The target is phenyloxazoline synthase MbtB from Nocardia.

Target sequence: MSDRPNPDDLLRRLVGEAMGADAGALDSEANLMALGLDSVRVMKISGLLKREGIRLRFAEMMSEPTLGAWLRLTGTTASDAS

Starting nanobody, numbered sequentially along the chain: QVQLQESGGGLVQTGGSLRLSCKASGRTSSIYSMAWSRQAPGKQREFVASIRVSGGITYYSGSVKGRFTVSRDNAKETVYLQMNDLKPEDSAVYYCAANVPYSRGGPRRYTTYWGRGTQVTVSS

Here is the predicted structure of the unmutated complex.
């Protein structure tokens, strides 16, 4: 167990700050661009996650730009690395 | 292709109400969800509300929850935003968007269509 923040919690916080809304208030399967996000803010989120050791690349995020897909990617990356 | 046209914006006093409409035309059968966002001068665009076509599940930002209601009339291909108890901080251009999943095989892709926006101004 790492002592760094839970990746899902960090991702939700960063998305919420970028969207101006709590992440739990978003449709996790909707295209975030349709909800008001843009690619510049996606790149910033990717960079902030990387700084905290969480590997979620910009290209992966843009290929399926939903909160649900991003959460699945953070879970898959962490579980298989061991 | 999907075309979206917002209407219903205007000037209203604090505490007043407005109802925005967003009519979708074109290939509307593929729409997964429709959403409202807004942008005030000097601020980034922010999420307001959305509704799924299937099941009618609704989502609201915390700043509008309890005051705004999003709904959809399937027969008219129209999404509404009922805005009650309006405040000066609600003043913005309101945009409608349609979220259309797109697949040609391979990874899932998403296309977003936008309306031109409608101005809402709430005077103190």
């Amino acid at each position: 167990m790492s002592d760094r923040p839970n990746p899902d919690d960090l991702l939700r916080r960063l998305v919420g700050e970028a969207m101006g809304a709590d992440a739990g208030a978003l449709d996790s399967e909707a295209n975030l661009m349709a909800l008001g996000l843009d690619s510049v803010r996606v790149m910033k989120i990717s960079g902030l996650l990387k700084r905290e050791g969480i590997r979620l690349r910009f290209a992966e995020m843009m290929s399926e730009p939903t909160l649900g897909a991003w959460l699945r990617l953070t879970g898959t990356t962490a579980s298989d690395a061991s | 292709q999907v075309q979206l046209q917002e209407s219903g914006g205007g000037l209203v006093q604090t505490g007043g109400s407005l109802r925005l409409s967003c009519k979708a035309s074109g290939r509307t059968s593929s729409i997964y969800s429709m959403a409202w966002s807004r942008q005030a001068p000097g601020k980034q665009r922010e999420f307001v509300a959305s509704i799924r076509v299937s099941g009618g599940i609704t989502y609201y930002s915390g700043s509008v929850k309890g005051r705004f209601t999003v709904s959809r009339d399937n027969a008219k291909e129209t999404v509404y935003l009922q805005m009650n108890d309006l405040k000066p901080e609600d003043s913005a251009v309101y945009y409608c968007a349609a979220n259309v999943p797109y697949s040609r095989g391979g990874p899932r892709r998403y296309t977003t269509y936008w309306g031109r926006g409608t101005q809402v101004t709430v005077s103190s």

All structures and binding outcomes here are predicted, and none has been measured.

The first step, A35Q/Y110N in the binder, underperforms the starting design in silico by a wide margin. Binder Y110 in CDR3 lies against target N31, E64, P65 and T66, while A35 in CDR1 only grazes target A34 and L35. The variant has no reliable pose. Asparagine may cover too little of the ring's patch, or glutamine may crowd the interface.

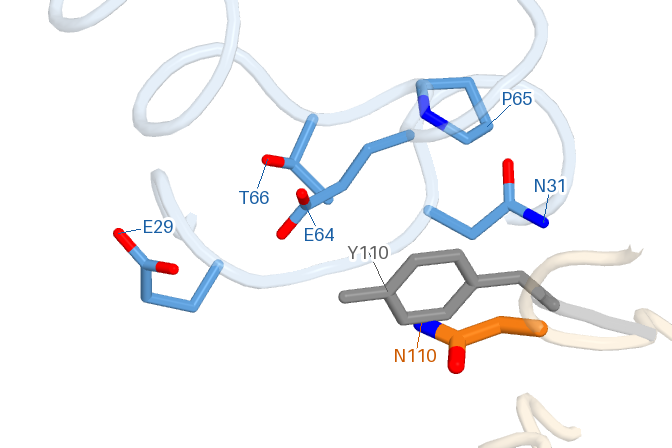
Y110N overlaid on the starting pose, with the old side chain gray, the new one orange, and target N31, E64, P65 and T66 blue. Each close-up shows one of several predicted models, with close polar atoms joined by dashes; the text goes by what most predictions agree on, which may be fewer bonds.

With S33L/Y110F, predicted affinity is essentially unchanged. In CDR1, binder S33 just brushes target A30, whereas leucine rests on both D27 and A30. Binder F110 keeps target N31 and T66 but gives up E64 and P65. Elsewhere, binder Y32 loses its hydrogen bond to target D27 and its contact with A30, and binder T112 loses its hydrogen bond to target N31. Gains and losses may cancel, and the starting sequence remains the working design.

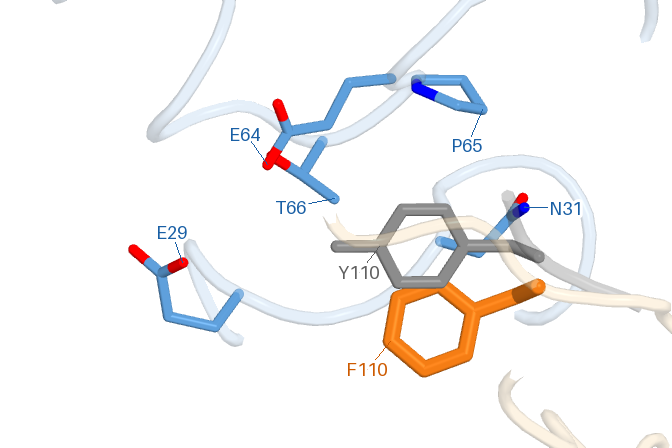
Y110F beside target E29, N31, E64, P65 and T66.

V53I/Y110F comes out level with the working design. Binder position 53 in CDR2 makes no lasting target contact as either residue. F110 holds target N31, P65 and T66, and new contacts join binder F47 to target A21 and binder R108 to target E64. The tyrosine hydroxyl at 110 looks dispensable, but neither swap is kept.

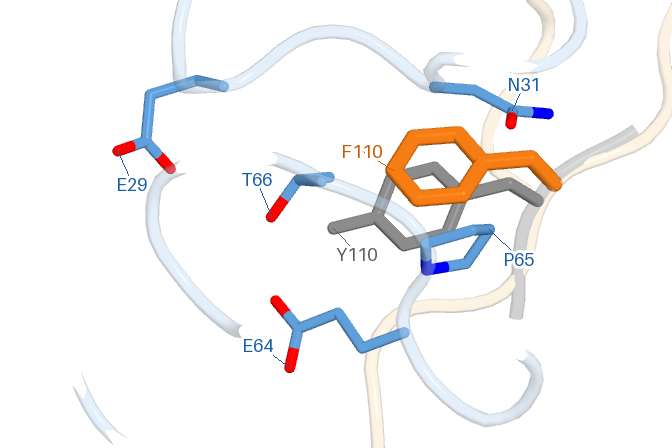
Y110F with target N31, E64, P65 and T66 around it.

Y32E/A35D is strongly disfavored by the calculation. Binder Y32 in CDR1 hydrogen-bonds to target D27 and leans on E29 and A30, and the variant cannot be placed with confidence. Glutamate would face two acidic target residues, while aspartate at 35 would put a charge beside the nonpolar target A34 and L35. Either could account for the loss.

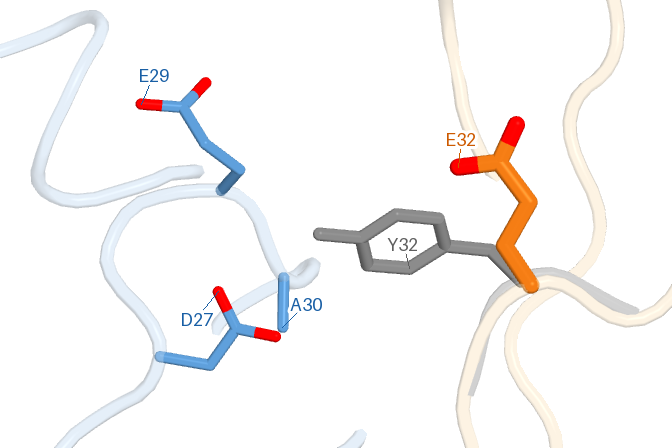
Y32E overlaid on the working design's pose, near target D27, E29 and A30.

For S33R alone, the predicted effect is large and negative. The serine's light touch on target A30 gives way to an uncertain binding mode. Leucine is tolerated here alongside Y110F, so arginine's length or charge is a likelier problem than added bulk as such, even with the acidic target D27 nearby.

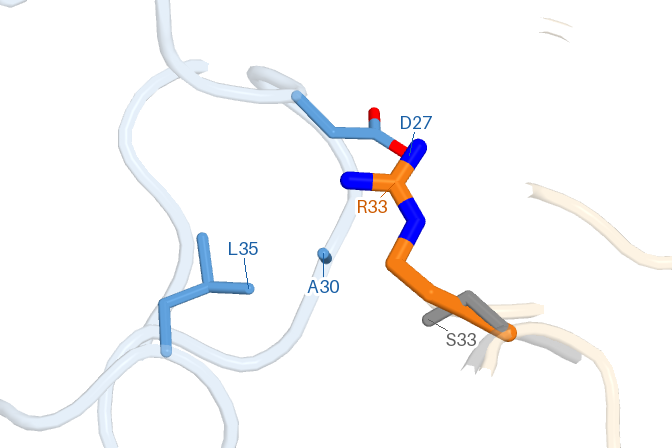
S33R superimposed near target D27, A30 and L35.

R52Y/Y110R is far inferior by the score. Binder R52 in CDR2 forms a salt bridge with target D27, which tyrosine cannot reproduce. At 110, a flexible cation replaces the ring that covers target N31 and E64 through T66. No dependable complex emerges, and the cost cannot be divided between the swaps.

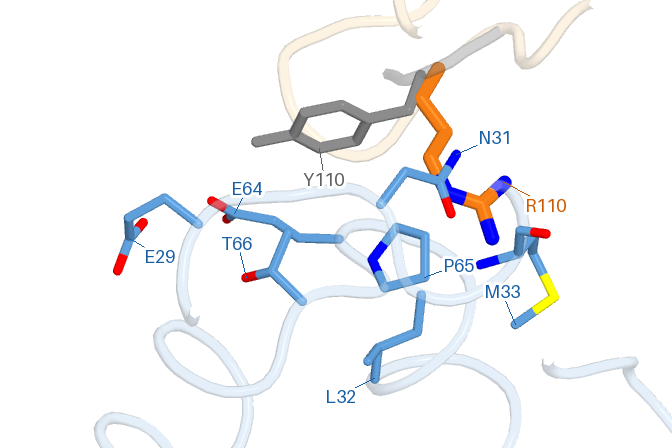
Y110R overlaid among target N31, M33, E64, P65 and T66.

With R52S, predicted affinity is much lower. Serine is short and neutral, so it cannot replace the arginine's packing and charge pairing with target D27, and the model finds no convincing placement. This lone swap suggests that the salt bridge anchors the interface.

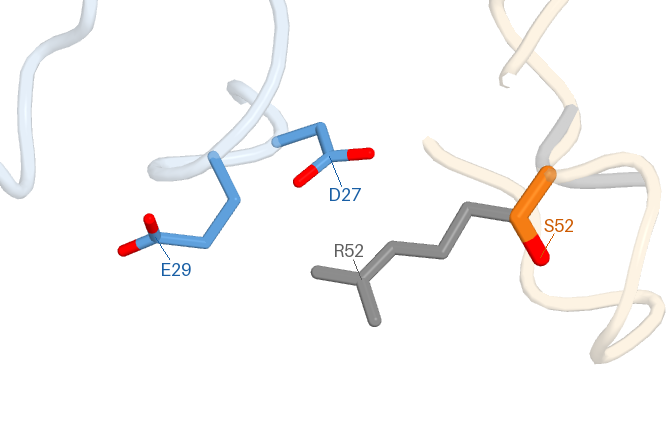
R52S superimposed beside target D27 and E29.

Y32W/S50R underperforms badly in silico. Tryptophan keeps an aromatic face for target E29 and A30 but lacks the hydroxyl suited to D27. Binder S50 in CDR2 sits at the edge of contact with target D27 and L35, where arginine may not fit. Without a trustworthy pose, both explanations stay open.

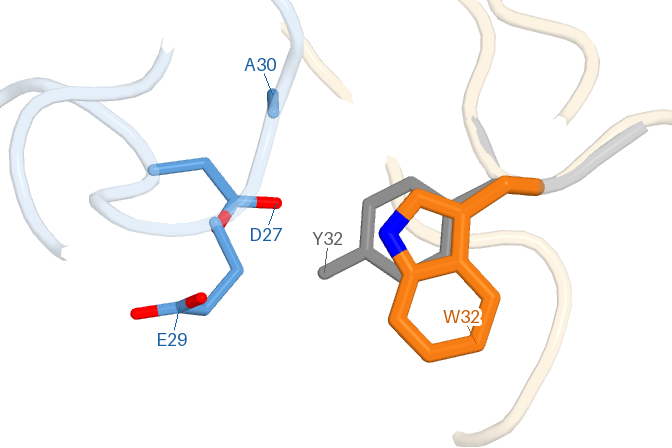
Y32W overlaid next to target D27, E29 and A30.

The next step, Y32R/R52N, has a strongly negative predicted effect. It replaces both binder side chains that make polar bonds to target D27, and the complex becomes ill defined. An arginine at 32 apparently does not make up for losing the original tyrosine and arginine.

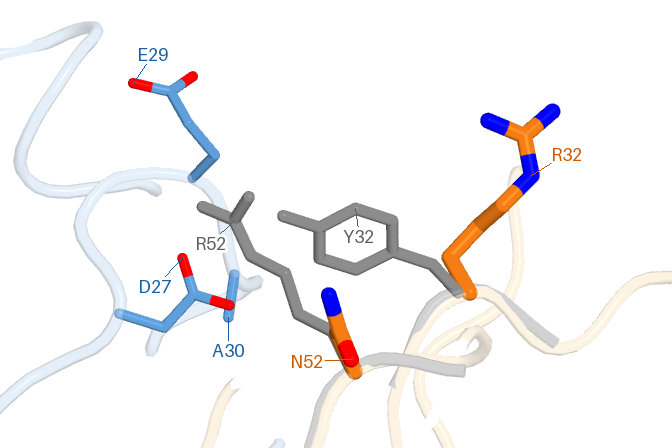
Y32R/R52N superimposed by target D27, E29 and A30.

S50A/Y110W is heavily disfavored by the calculation. Alanine removes a binder hydroxyl near target D27 and L35, and tryptophan enlarges the ring over target N31, E64, P65 and T66. There is no secure pose to inspect. The indole may be too large, although a structural role for S50 cannot be excluded.

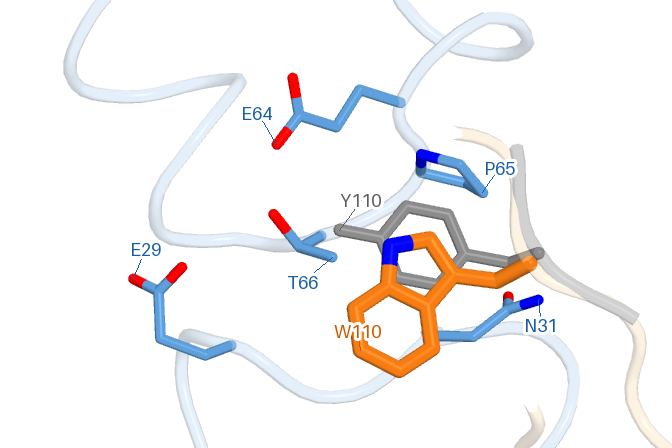
Y110W overlaid against target N31, E64, P65 and T66.

N99V leaves predicted affinity far lower. Binder N99 in CDR3 nestles against target N31 and A34, and the valine variant has no settled binding mode. A branched, nonpolar side chain may be a poor partner for the polar groups of target N31.

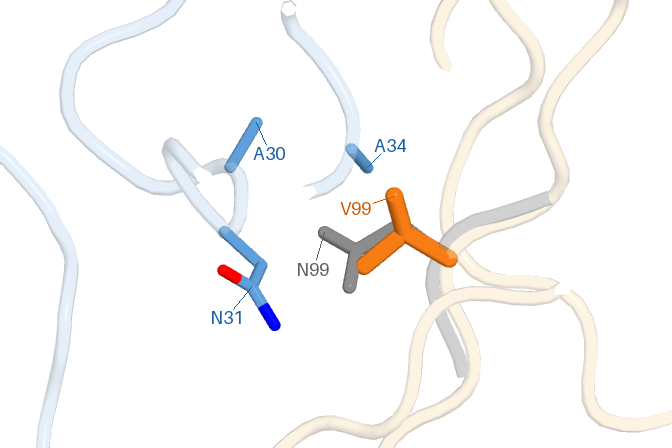
N99V superimposed near target A30, N31 and A34.

By the score, Y59W/Y110F is greatly inferior. Binder Y59 in CDR2 lies along target A25, L26 and D27, and the variant's contacts cannot be assigned reliably. Since Y110F is tolerated in two earlier pairs, suspicion falls on the larger ring at 59, though that swap is not tested alone.

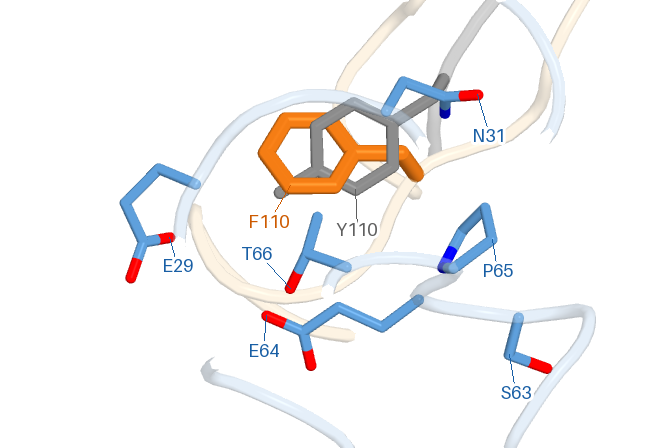
Y110F near target N31, S63, E64, P65 and T66.

R52H sharply underperforms the working design in silico. Histidine is shorter than arginine and mostly uncharged at neutral pH, so it probably cannot sustain the salt bridge to target D27. As with every other replacement tried at 52, no credible pose results.

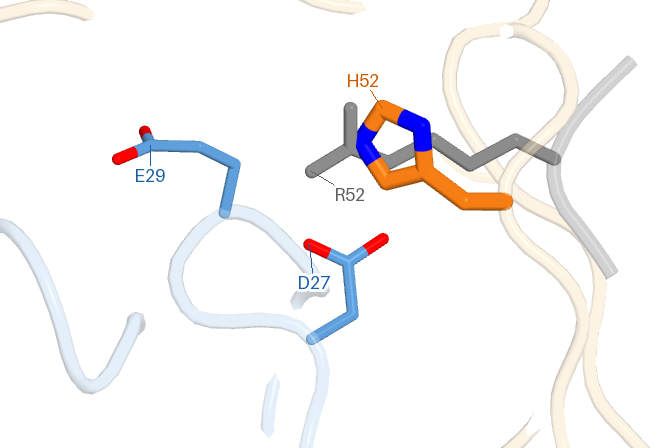
R52H beside target D27 and E29.

The predicted effect of N99F is steeply negative. A phenyl ring takes the place of the small amide against target N31 and A34, and the binder's position becomes uncertain. Together with valine, this suggests that the site accepts hydrophobic side chains poorly, whether small or large.

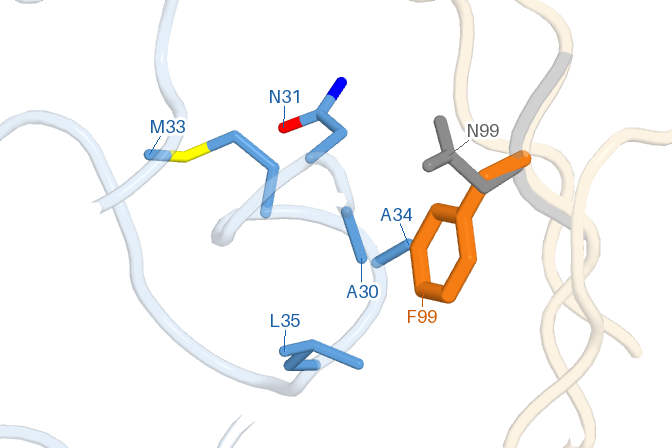
N99F overlaid among target A30, N31, M33, A34 and L35.

Y110F/T112Y outperforms the working design in silico. In CDR3, binder T112 hydrogen-bonds to target N31 and touches A34, whereas tyrosine drops that bond and spreads over M33 and A34. F110 keeps only target N31 and T66. Binder F47 gains target A21 and binder W114 gains target G36, while R52 loses its packing on target D27 but keeps the salt bridge. Covering the nonpolar M33 plausibly drives the gain, given the neutral pairs containing Y110F, but T112Y is never isolated. Both swaps enter the working design.

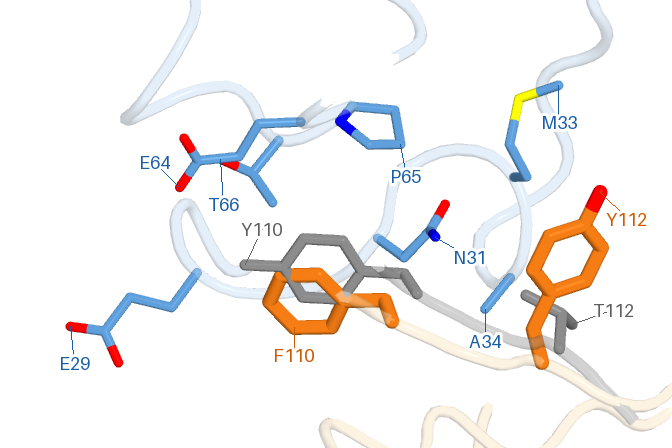
Y110F/T112Y with target N31, M33, A34, E64, P65 and T66.

On this background, Y59H gives lower predicted affinity. Histidine meets the same target residues as tyrosine, A25, L26 and D27, so the contacts do not explain the drop. The smaller, more polar ring may cover them less well, and Y59 stays.

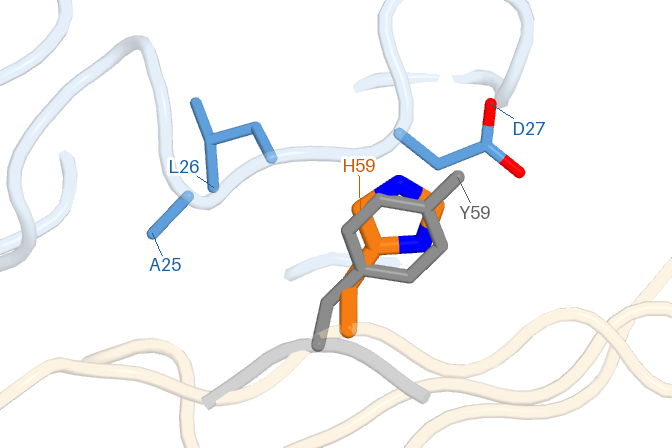
Y59H along target A25, L26 and D27.

The calculation strongly disfavors Y59L/R108G. Leucine removes the flat ring from target A25 through D27. Glycine removes a CDR3 charge that skims target S63 and E64, and may also loosen the loop. The variant yields no firm pose, and either swap could be responsible.

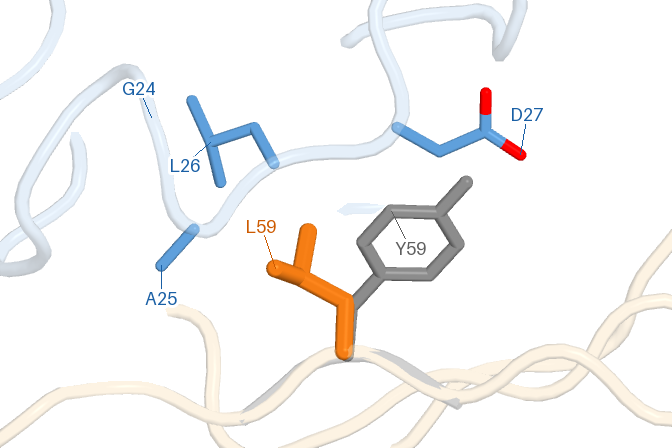
Y59L superimposed along target G24, A25, L26 and D27.

N99D is superior to the working design by the score. Binder N99 here touches target A30, N31 and A34. Aspartate lets go of A30, keeps the other two and adds a hydrogen bond to the N31 backbone. Binder F110 also shifts its packing from target N31 to P65. A carboxylate of nearly the same size as the amide is a stronger hydrogen-bond acceptor, which may explain the gain. The swap is kept.

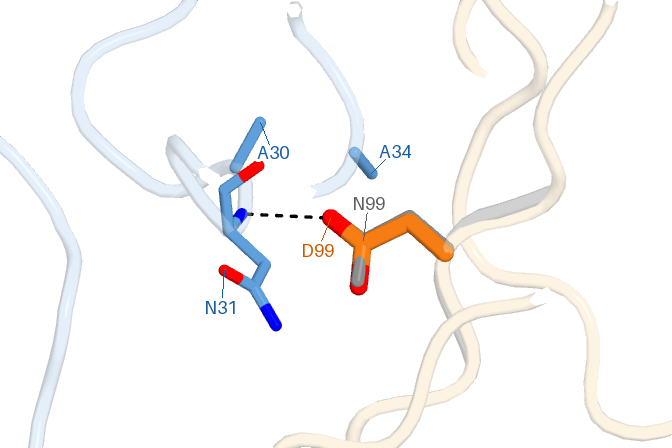
N99D beside target A30, N31 and A34.

The best design overall carries N99D/Y110F/T112Y and far outperforms the start in silico, with a confidently modelled interface.

Final sequence: QVQLQESGGGLVQTGGSLRLSCKASGRTSSIYSMAWSRQAPGKQREFVASIRVSGGITYYSGSVKGRFTVSRDNAKETVYLQMNDLKPEDSAVYYCAADVPYSRGGPRRFTYYWGRGTQVTVSS

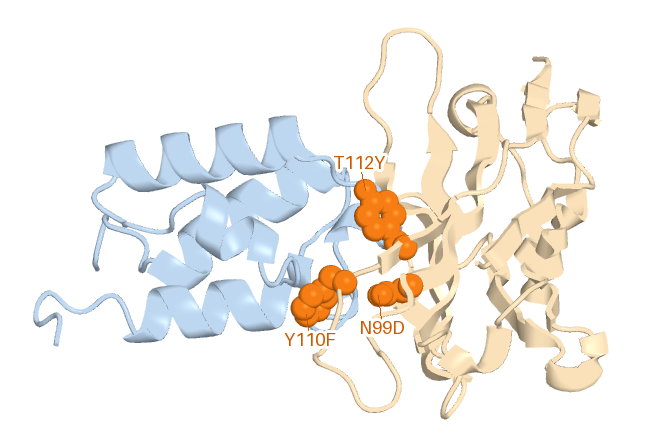
The final complex, with the target pale blue, the binder pale orange and the side chains of N99D/Y110F/T112Y as orange spheres.

The predictions favor a binder that holds target D27 with both an arginine at 52 and a tyrosine at 32. The evidence is firmer for R52, since Y32 changes only in pairs. Beside them, tyrosine is the best residue tried at binder 59 for covering target A25 through D27.

In CDR3, they favor a compact hydrogen-bond acceptor at 99, preferably aspartate, for the backbone of target N31. They also favor a tyrosine at 112 over target M33 and A34, together with a six-membered aromatic ring at 110. In the final model, F110 covers target S63 through T66 and bonds to N31 through its own backbone, while binder R108 forms a salt bridge with target E64.

The framework also contributes, though no swap probes it. Binder Q44 hydrogen-bonds to the backbone of target E17 and A18, and binder R45 engages target G36 and R41. Binder F47 pairs backbones with target M19 and rests on A21, L26 and L35.

The calculations argue against replacing binder R52, or placing arginine at 33, histidine at 59 or hydrophobic residues at 99. Less certainly, because they appear only in pairs, they also disfavor larger polar residues at 35, changes at 50, tryptophan or leucine at 59, glycine at 108, and asparagine, arginine or tryptophan at 110.